Student: How does a small helical binder hold a surface where acidic and basic side chains sit among aromatic rings and exposed backbone? Here the target is a bacterial carbonic anhydrase.

Target: MPLKELLENNQRWAQEAKEQDPAFFTRLSSIQKPEYLWIGCSDSRVPANQIVDLAPGELFVHRNIANQVVHTDFNCLAVVQYAIEVLRVQHIIVCGHYGCGGIKASMGHDEYGVVDNWLRHIKDISFAHRQELEAIPESQRVDRLCELNVIAQVQNLYRTKAVQYAWDRGQVLGIHGWIYRIDDGLIKDLNVTATCREDVEDIYQLYPTERGNRPHANH

Starting minibinder: MTPEEFEELMKEALKDPDKSFPIVGKRYNRYMYANMGNYSREELDEFAKIFHKYYPLIKEEYFRRRRQ

The predicted pose of the binder on its target:
């Protein structure tokens, strides 16, 4: 489809939206208060708002190859911090999908350049779970690794300072792991939701450095 | 539960931080998460404000006692 047609499609879409709701764009421009952050795959078949039936402004979205939350990825971490501290979202959803091309690529031996470094995180997950993966039929291993990857990224997410401090401030926040099946359009909850600091493994617990106030006892 | 009732619970928790600190964060966060649909955003913010007022004091006293 030529780029000119995309601009024409946009004009029609905007006009139809105004006809259905004359205040739609004015209302949208004045406030952004999503309850959700979606962290999903860049796969073109996984459009976040459409699959959960949410309108513009209702879902804050970050996408990358294989829906990863990498501890040193300032791009993803900035989105997470903004969603928690500025937008005050109540839910962060890591949503993977079965048959993920990044997961498949991580299990093979083809080289892709910079993408290889990104997929190494998935290889580390696969290696950590190799006994489980080797115990199931080969035809099921890609999809199981898709699930294990989501679970690992949920763990990476709630181990962050931003999430742990939100809970310390009393902010209601759930961190969820979901997985989407492209061929039927349905989401599966992986049942790995974290809602409090005590859900975080002890070695990853982060406590603020002592405030400017001293403890009540003298040293 | 009302914010006033919750504040009284947090005051009681502060009286015995050795017992309360390991559990108060978990109890609060899980209760509020499970019941968030019963409160407005404004009410949730009020509960969060009360929690943030007392939780650091409970934590400071808990760790102060362990350093001694």

Tutor: It has to fit the shape while accommodating those charges and polar groups. All structures and binding outcomes here are computed, not measured. The binder has 68 residues, so higher numbers always belong to the target. Its helix 3 lies across W167, C196 and a strand patch around H91, while helix 4 meets D168, R169 and G170.

Student: Round 1 makes A48V and P56I in helix 4. A48 rests on target G170, and P56 has no lasting contact.

Tutor: The pair is predicted to be harmful. V48 still meets G170, but the binder shifts, gaining hydrogen bonds to H91 and D168 while R30 leaves C196 and M36 leaves H91. Valine may crowd the glycine, though replacing proline could also reshape the helix.

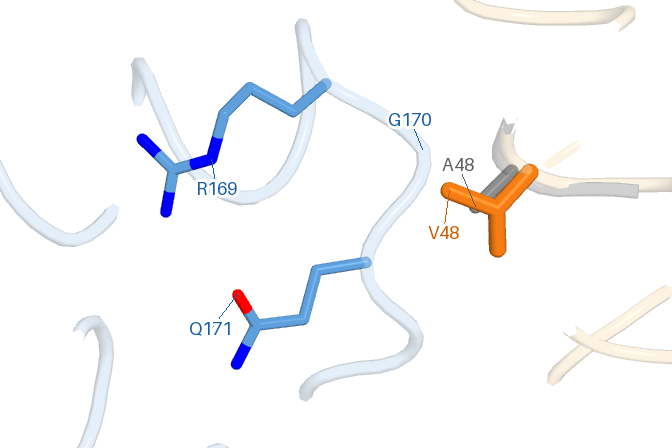
A48V beside target R169, G170 and Q171, with the old side chain gray, the new one orange and target residues blue. Only one of the repeated predictions is pictured each time, with dashes for its possible hydrogen bonds; the text counts only contacts that most of the models share.

Student: Round 2 tries R30E and L44F. R30, in helix 3, touches C196 and forms a salt bridge with D199; L44, in helix 4, grazes Q90 and V172.

Tutor: These are predicted to be harmful. F44 settles against V172 and contacts appear elsewhere, but E30 loses hold of the target. Putting an acid near D199 is a plausible cause, although the mutations aren't separated.

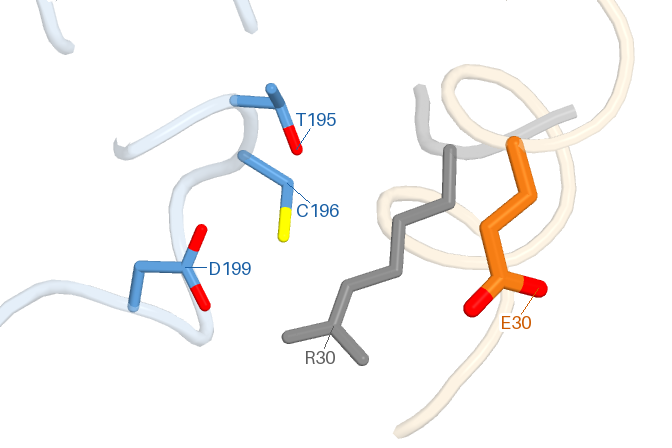
R30E near target T195, C196 and D199.

Student: Round 3 is N29H alone. This helix 3 asparagine lies against W167 and C196.

Tutor: It is predicted to be harmless, with no clear gain, so the starting design remains the running best. H29 keeps both contacts, adds G170 and hydrogen-bonds to the W167 backbone. R30 trades its C196 contact for a hydrogen bond to T195. Extra contacts need not mean a better design.

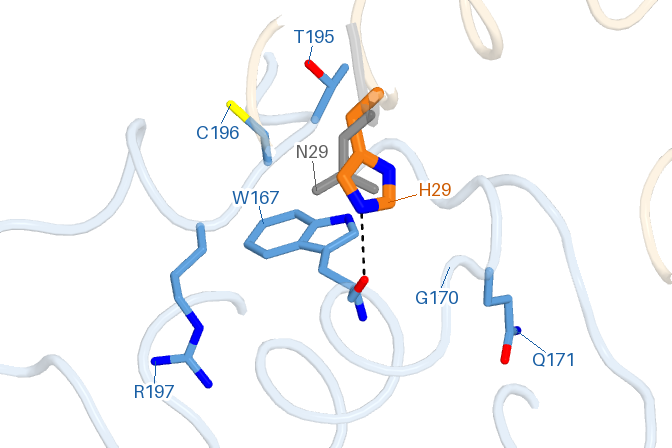
N29H among target W167, G170 and C196.

Student: Round 4 combines N29H with F21G. F21, in helix 2, only brushes Y207.

Tutor: This combination is predicted to be helpful and becomes the running best. H29 makes the same contacts as in round 3, and G21 has no stable partner. The binder repositions, with Y33 leaving V172 and G174, and R30 leaving C196. Since N29H alone is neutral, removing the phenyl ring seems to matter here, perhaps by letting the helices settle differently.

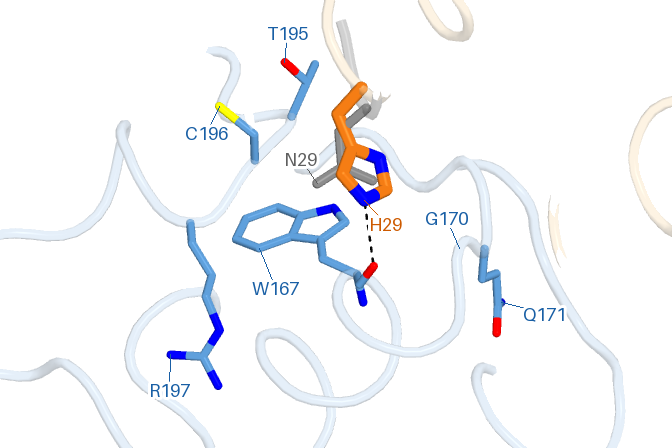
N29H with target W167, G170 and C196.

Student: Round 5 makes Y55K in helix 4, where the tyrosine leans on D168.

Tutor: The prediction is harmful, even though K55 forms a salt bridge with D168. An exposed ion pair competes with water, and a flexible lysine may not replace the ring's broad contact.

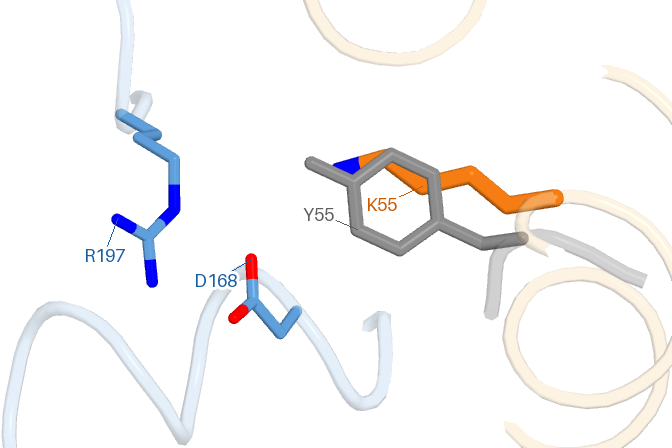
Y55K near target D168 and R197.

Student: Round 6 brings R41T and L44Q to helix 4. R41 skims the target's K33 and Q90, and L44 skims Q90 and V172.

Tutor: Together they are predicted to be very harmful. Q44 hydrogen-bonds to Q90, T41 has no lasting contact, and binder K59 comes near the similarly charged R197. Leucine may support the binder's own packing, and threonine suits helices poorly, but neither explanation is isolated.

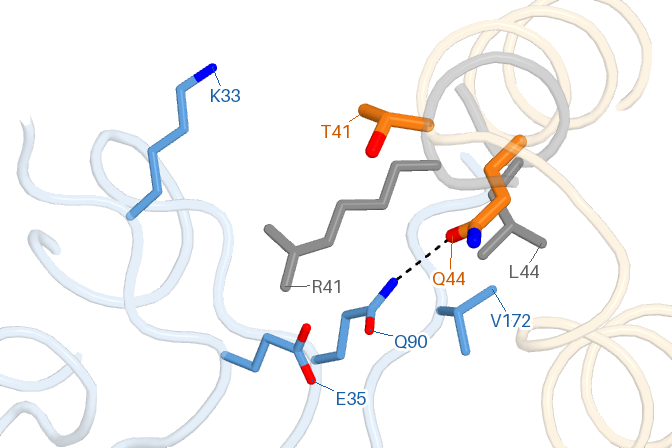
R41T and L44Q near target K33, Q90 and V172.

Student: Round 7 pairs L44F with D45L. L44 has those light contacts, and neighboring D45 just reaches R88.

Tutor: This is predicted to be very harmful. The binder cannot be placed reliably, so there are no new contacts to interpret. Every variant at position 44 so far fares worse, though always alongside another mutation.

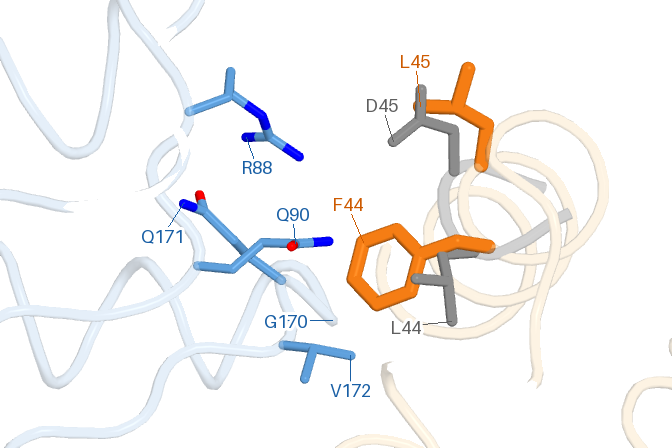
L44F and D45L, laid onto the earlier design's pose, near target R88, Q90 and V172.

Student: Round 8 tries H29N and H52F. H29 bonds to the W167 backbone and touches W167, G170 and C196; H52, in helix 4, sits against R169.

Tutor: The predicted effect is harmful. N29 loses the backbone bond and G170. F52 keeps R169, but F51 and Y55 both come away from D168. Either the lost bond or the disturbed aromatic packing could be responsible.

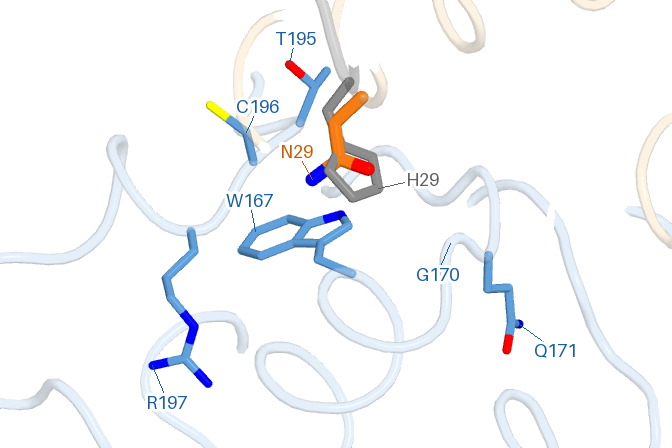
H29N beside target W167, G170 and C196.

Student: Round 9 makes G21Y in helix 2 and K59R in helix 4. Neither old residue holds a steady contact.

Tutor: The pair is predicted to be helpful, and both enter the running best. Y21 grazes Y207. R59 forms a salt bridge with D168 and lies against Y207 and P208, despite the nearby positive R197. Arginine's flat guanidinium group can pair with an acid while covering a ring, which may explain the gain, though Y21 could contribute.

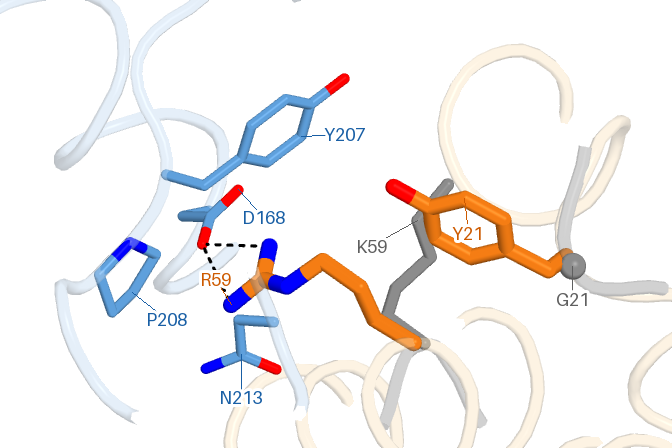
K59R and G21Y with target D168, Y207 and P208.

Student: Round 10 tries R59K and R67H. R59 has the contacts just described, and R67, at the end of helix 4, brushes R211 and G212.

Tutor: They are predicted to be harmful. K59 retains only Y207, and H67 has no stable partner. Losing D168 and P208 is the likelier cause, since R67 has so little contact to lose.

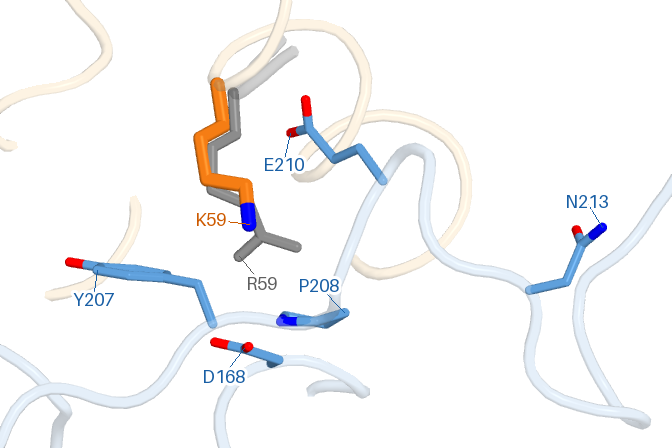
R59K near target D168, Y207 and P208.

Student: Round 11 is F6L, in helix 1, where phenylalanine makes no regular contact with the target.

Tutor: This mutation is predicted to be helpful and joins the running best. L6 makes no regular contact either, so the interface doesn't explain the gain. An effect on the binder's own fold is possible.

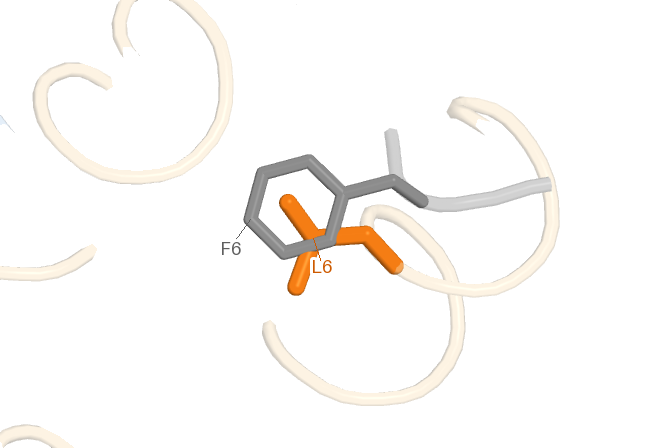
F6L, with no target residue close enough to draw.

Student: Round 12 makes G25H and E60Q. G25, in helix 3, lightly meets C196 and E198; E60, in helix 4, grazes N213.

Tutor: The pair comes out harmful in the prediction. H25 touches W167, C196 and R197 and hydrogen-bonds to D168 and E198, while Q60 stays peripheral. However, K26 loses its backbone bond to E198, and R59 and F63 both lose Y207. The added bulk may wedge those neighbors away.

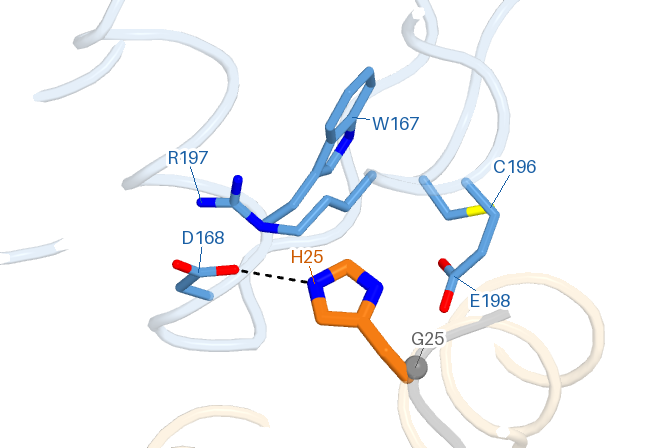
G25H among target W167, D168, C196, R197 and E198.

Student: Round 13 reverses a charge with R67D. In the running best, R67 just skims P215.

Tutor: That is predicted to be harmless, and the running best stays unchanged. D67 has no lasting contact, suggesting that charge matters little at this edge.

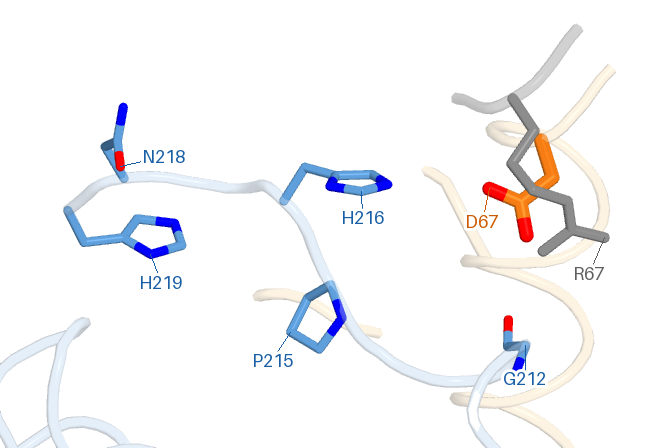
R67D near target G212, P215 and H216.

Student: Round 14 is K26H, in helix 3. K26 lies along C196 and E198 and has a backbone hydrogen bond with E198.

Tutor: Histidine here is predicted to be harmful. It still touches E198 but loses C196 and the hydrogen bond. Lysine's long, flexible chain probably fits this spot better than a short, rigid ring.

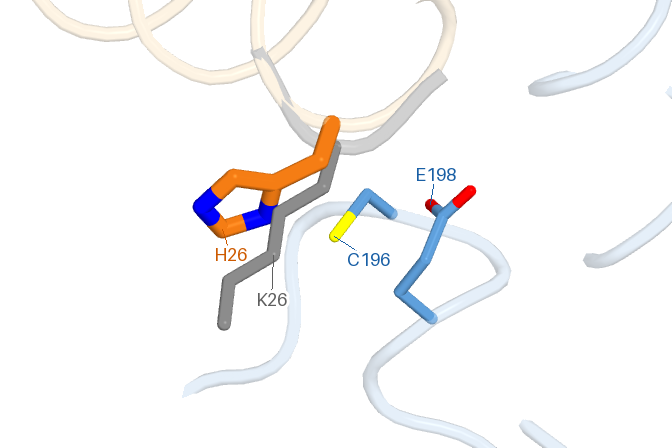
K26H beside target C196 and E198.

Student: Round 15 combines E8K with R59K. E8, in helix 1, has no steady partner on the target, while R59 engages D168, Y207 and P208.

Tutor: A harmful effect is predicted. K8 stays out of the interface, and K59 loses those partners while remaining near R197. It may suffer the repulsion without the compensation, though E8K could also affect the fold.

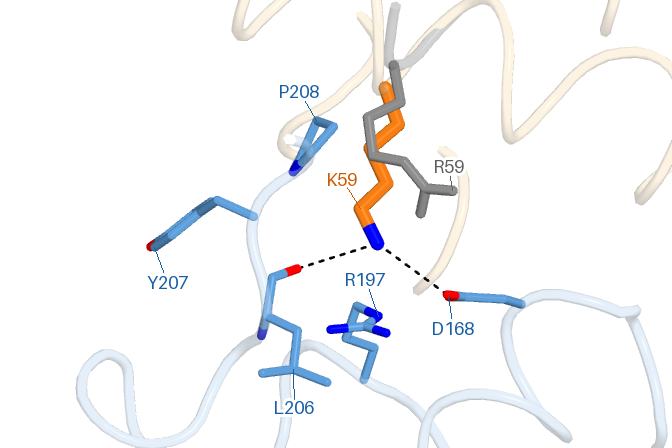
R59K with target D168, R197, Y207 and P208.

Student: Round 17 aside, what about H29R and R41K in round 16? H29 sits against W167, G170 and C196 with its backbone bond, and R41 grazes the target's K33 and R88.

Tutor: These are predicted to be very harmful. R29 keeps the backbone bond and gains a salt bridge with E198, but loses G170 and approaches the positive R197. K26 loses C196 and its bond to E198, and R30 loses its bond to T195. K41 gains Q90 and a bond to the R88 backbone. The long arginine may be displacing its helix 3 neighbors, though its effect isn't isolated.

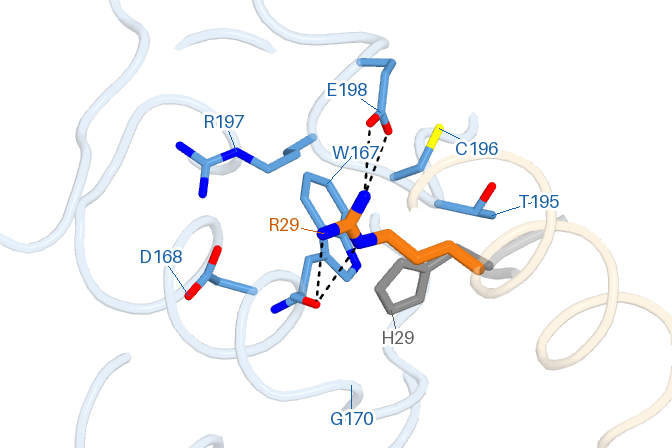
H29R among target W167, G170, C196, R197 and E198.

Student: Round 17 makes Y21M and R59K. Y21 brushes E198 and Y207, and R59 again spans D168, Y207 and P208.

Tutor: The pair is predicted to be harmful. M21 has no stable contact, and K59 keeps the D168 salt bridge but lacks Y207 and P208. Each return to lysine fares worse with a different companion mutation, suggesting that charge alone doesn't replace arginine.

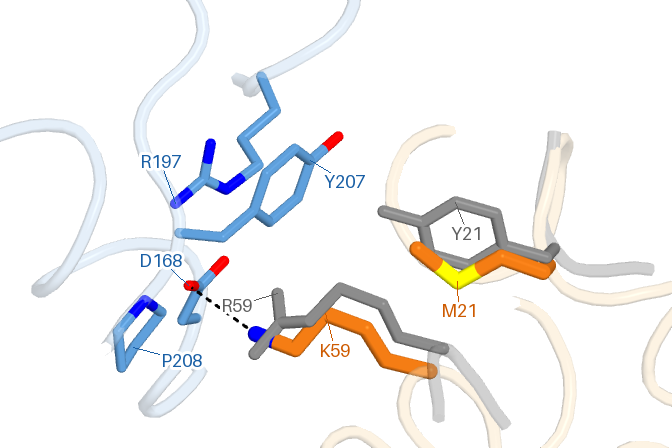
R59K and Y21M near target D168, R197, Y207 and P208.

Student: Which design is best overall?

Tutor: The one from round 11, carrying F6L, F21Y, N29H and K59R. It is predicted to bind far better than the start, with a confidently modelled interface.

Final minibinder: MTPEELEELMKEALKDPDKSYPIVGKRYHRYMYANMGNYSREELDEFAKIFHKYYPLIREEYFRRRRQ

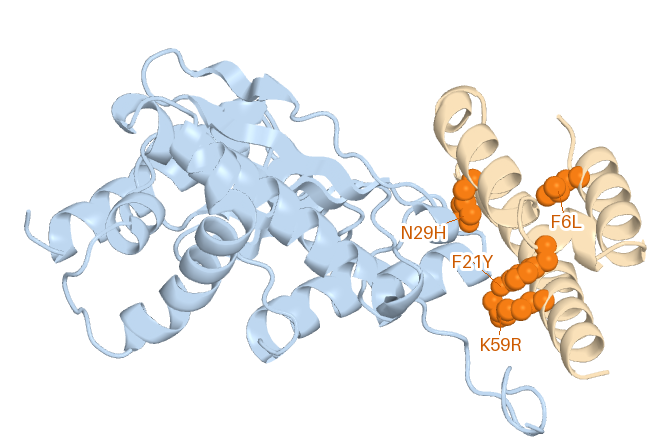
The final complex, with the target pale blue, the binder pale orange and side chains that differ from the start as orange spheres.

Student: So what does this target want from a binder?

Tutor: On helix 3, the predictions favor a flexible K26 along C196 and E198, Y28 and H29 bonding to the backbone at G170 and W167, and a positive R30 facing D199. M32, Y33 and M36 cover the patch around H91 and V172, though they and Y28 are never varied. On helix 4, they favor a small A48 against G170, the rings of F51, H52 and Y55 over D168 and R169, and an arginine at 59 that joins D168 to Y207 and P208, with F63 alongside. Away from the interface, they prefer leucine at 6.

They disfavor histidine at 26 and lysine at 55. On the weaker evidence of paired mutations, they also disfavor bulk at 25, arginine at 29, an acid at 30, lysine at 59 and replacing L44. Above all, they argue against gaining a salt bridge or hydrogen bond at the cost of existing packing.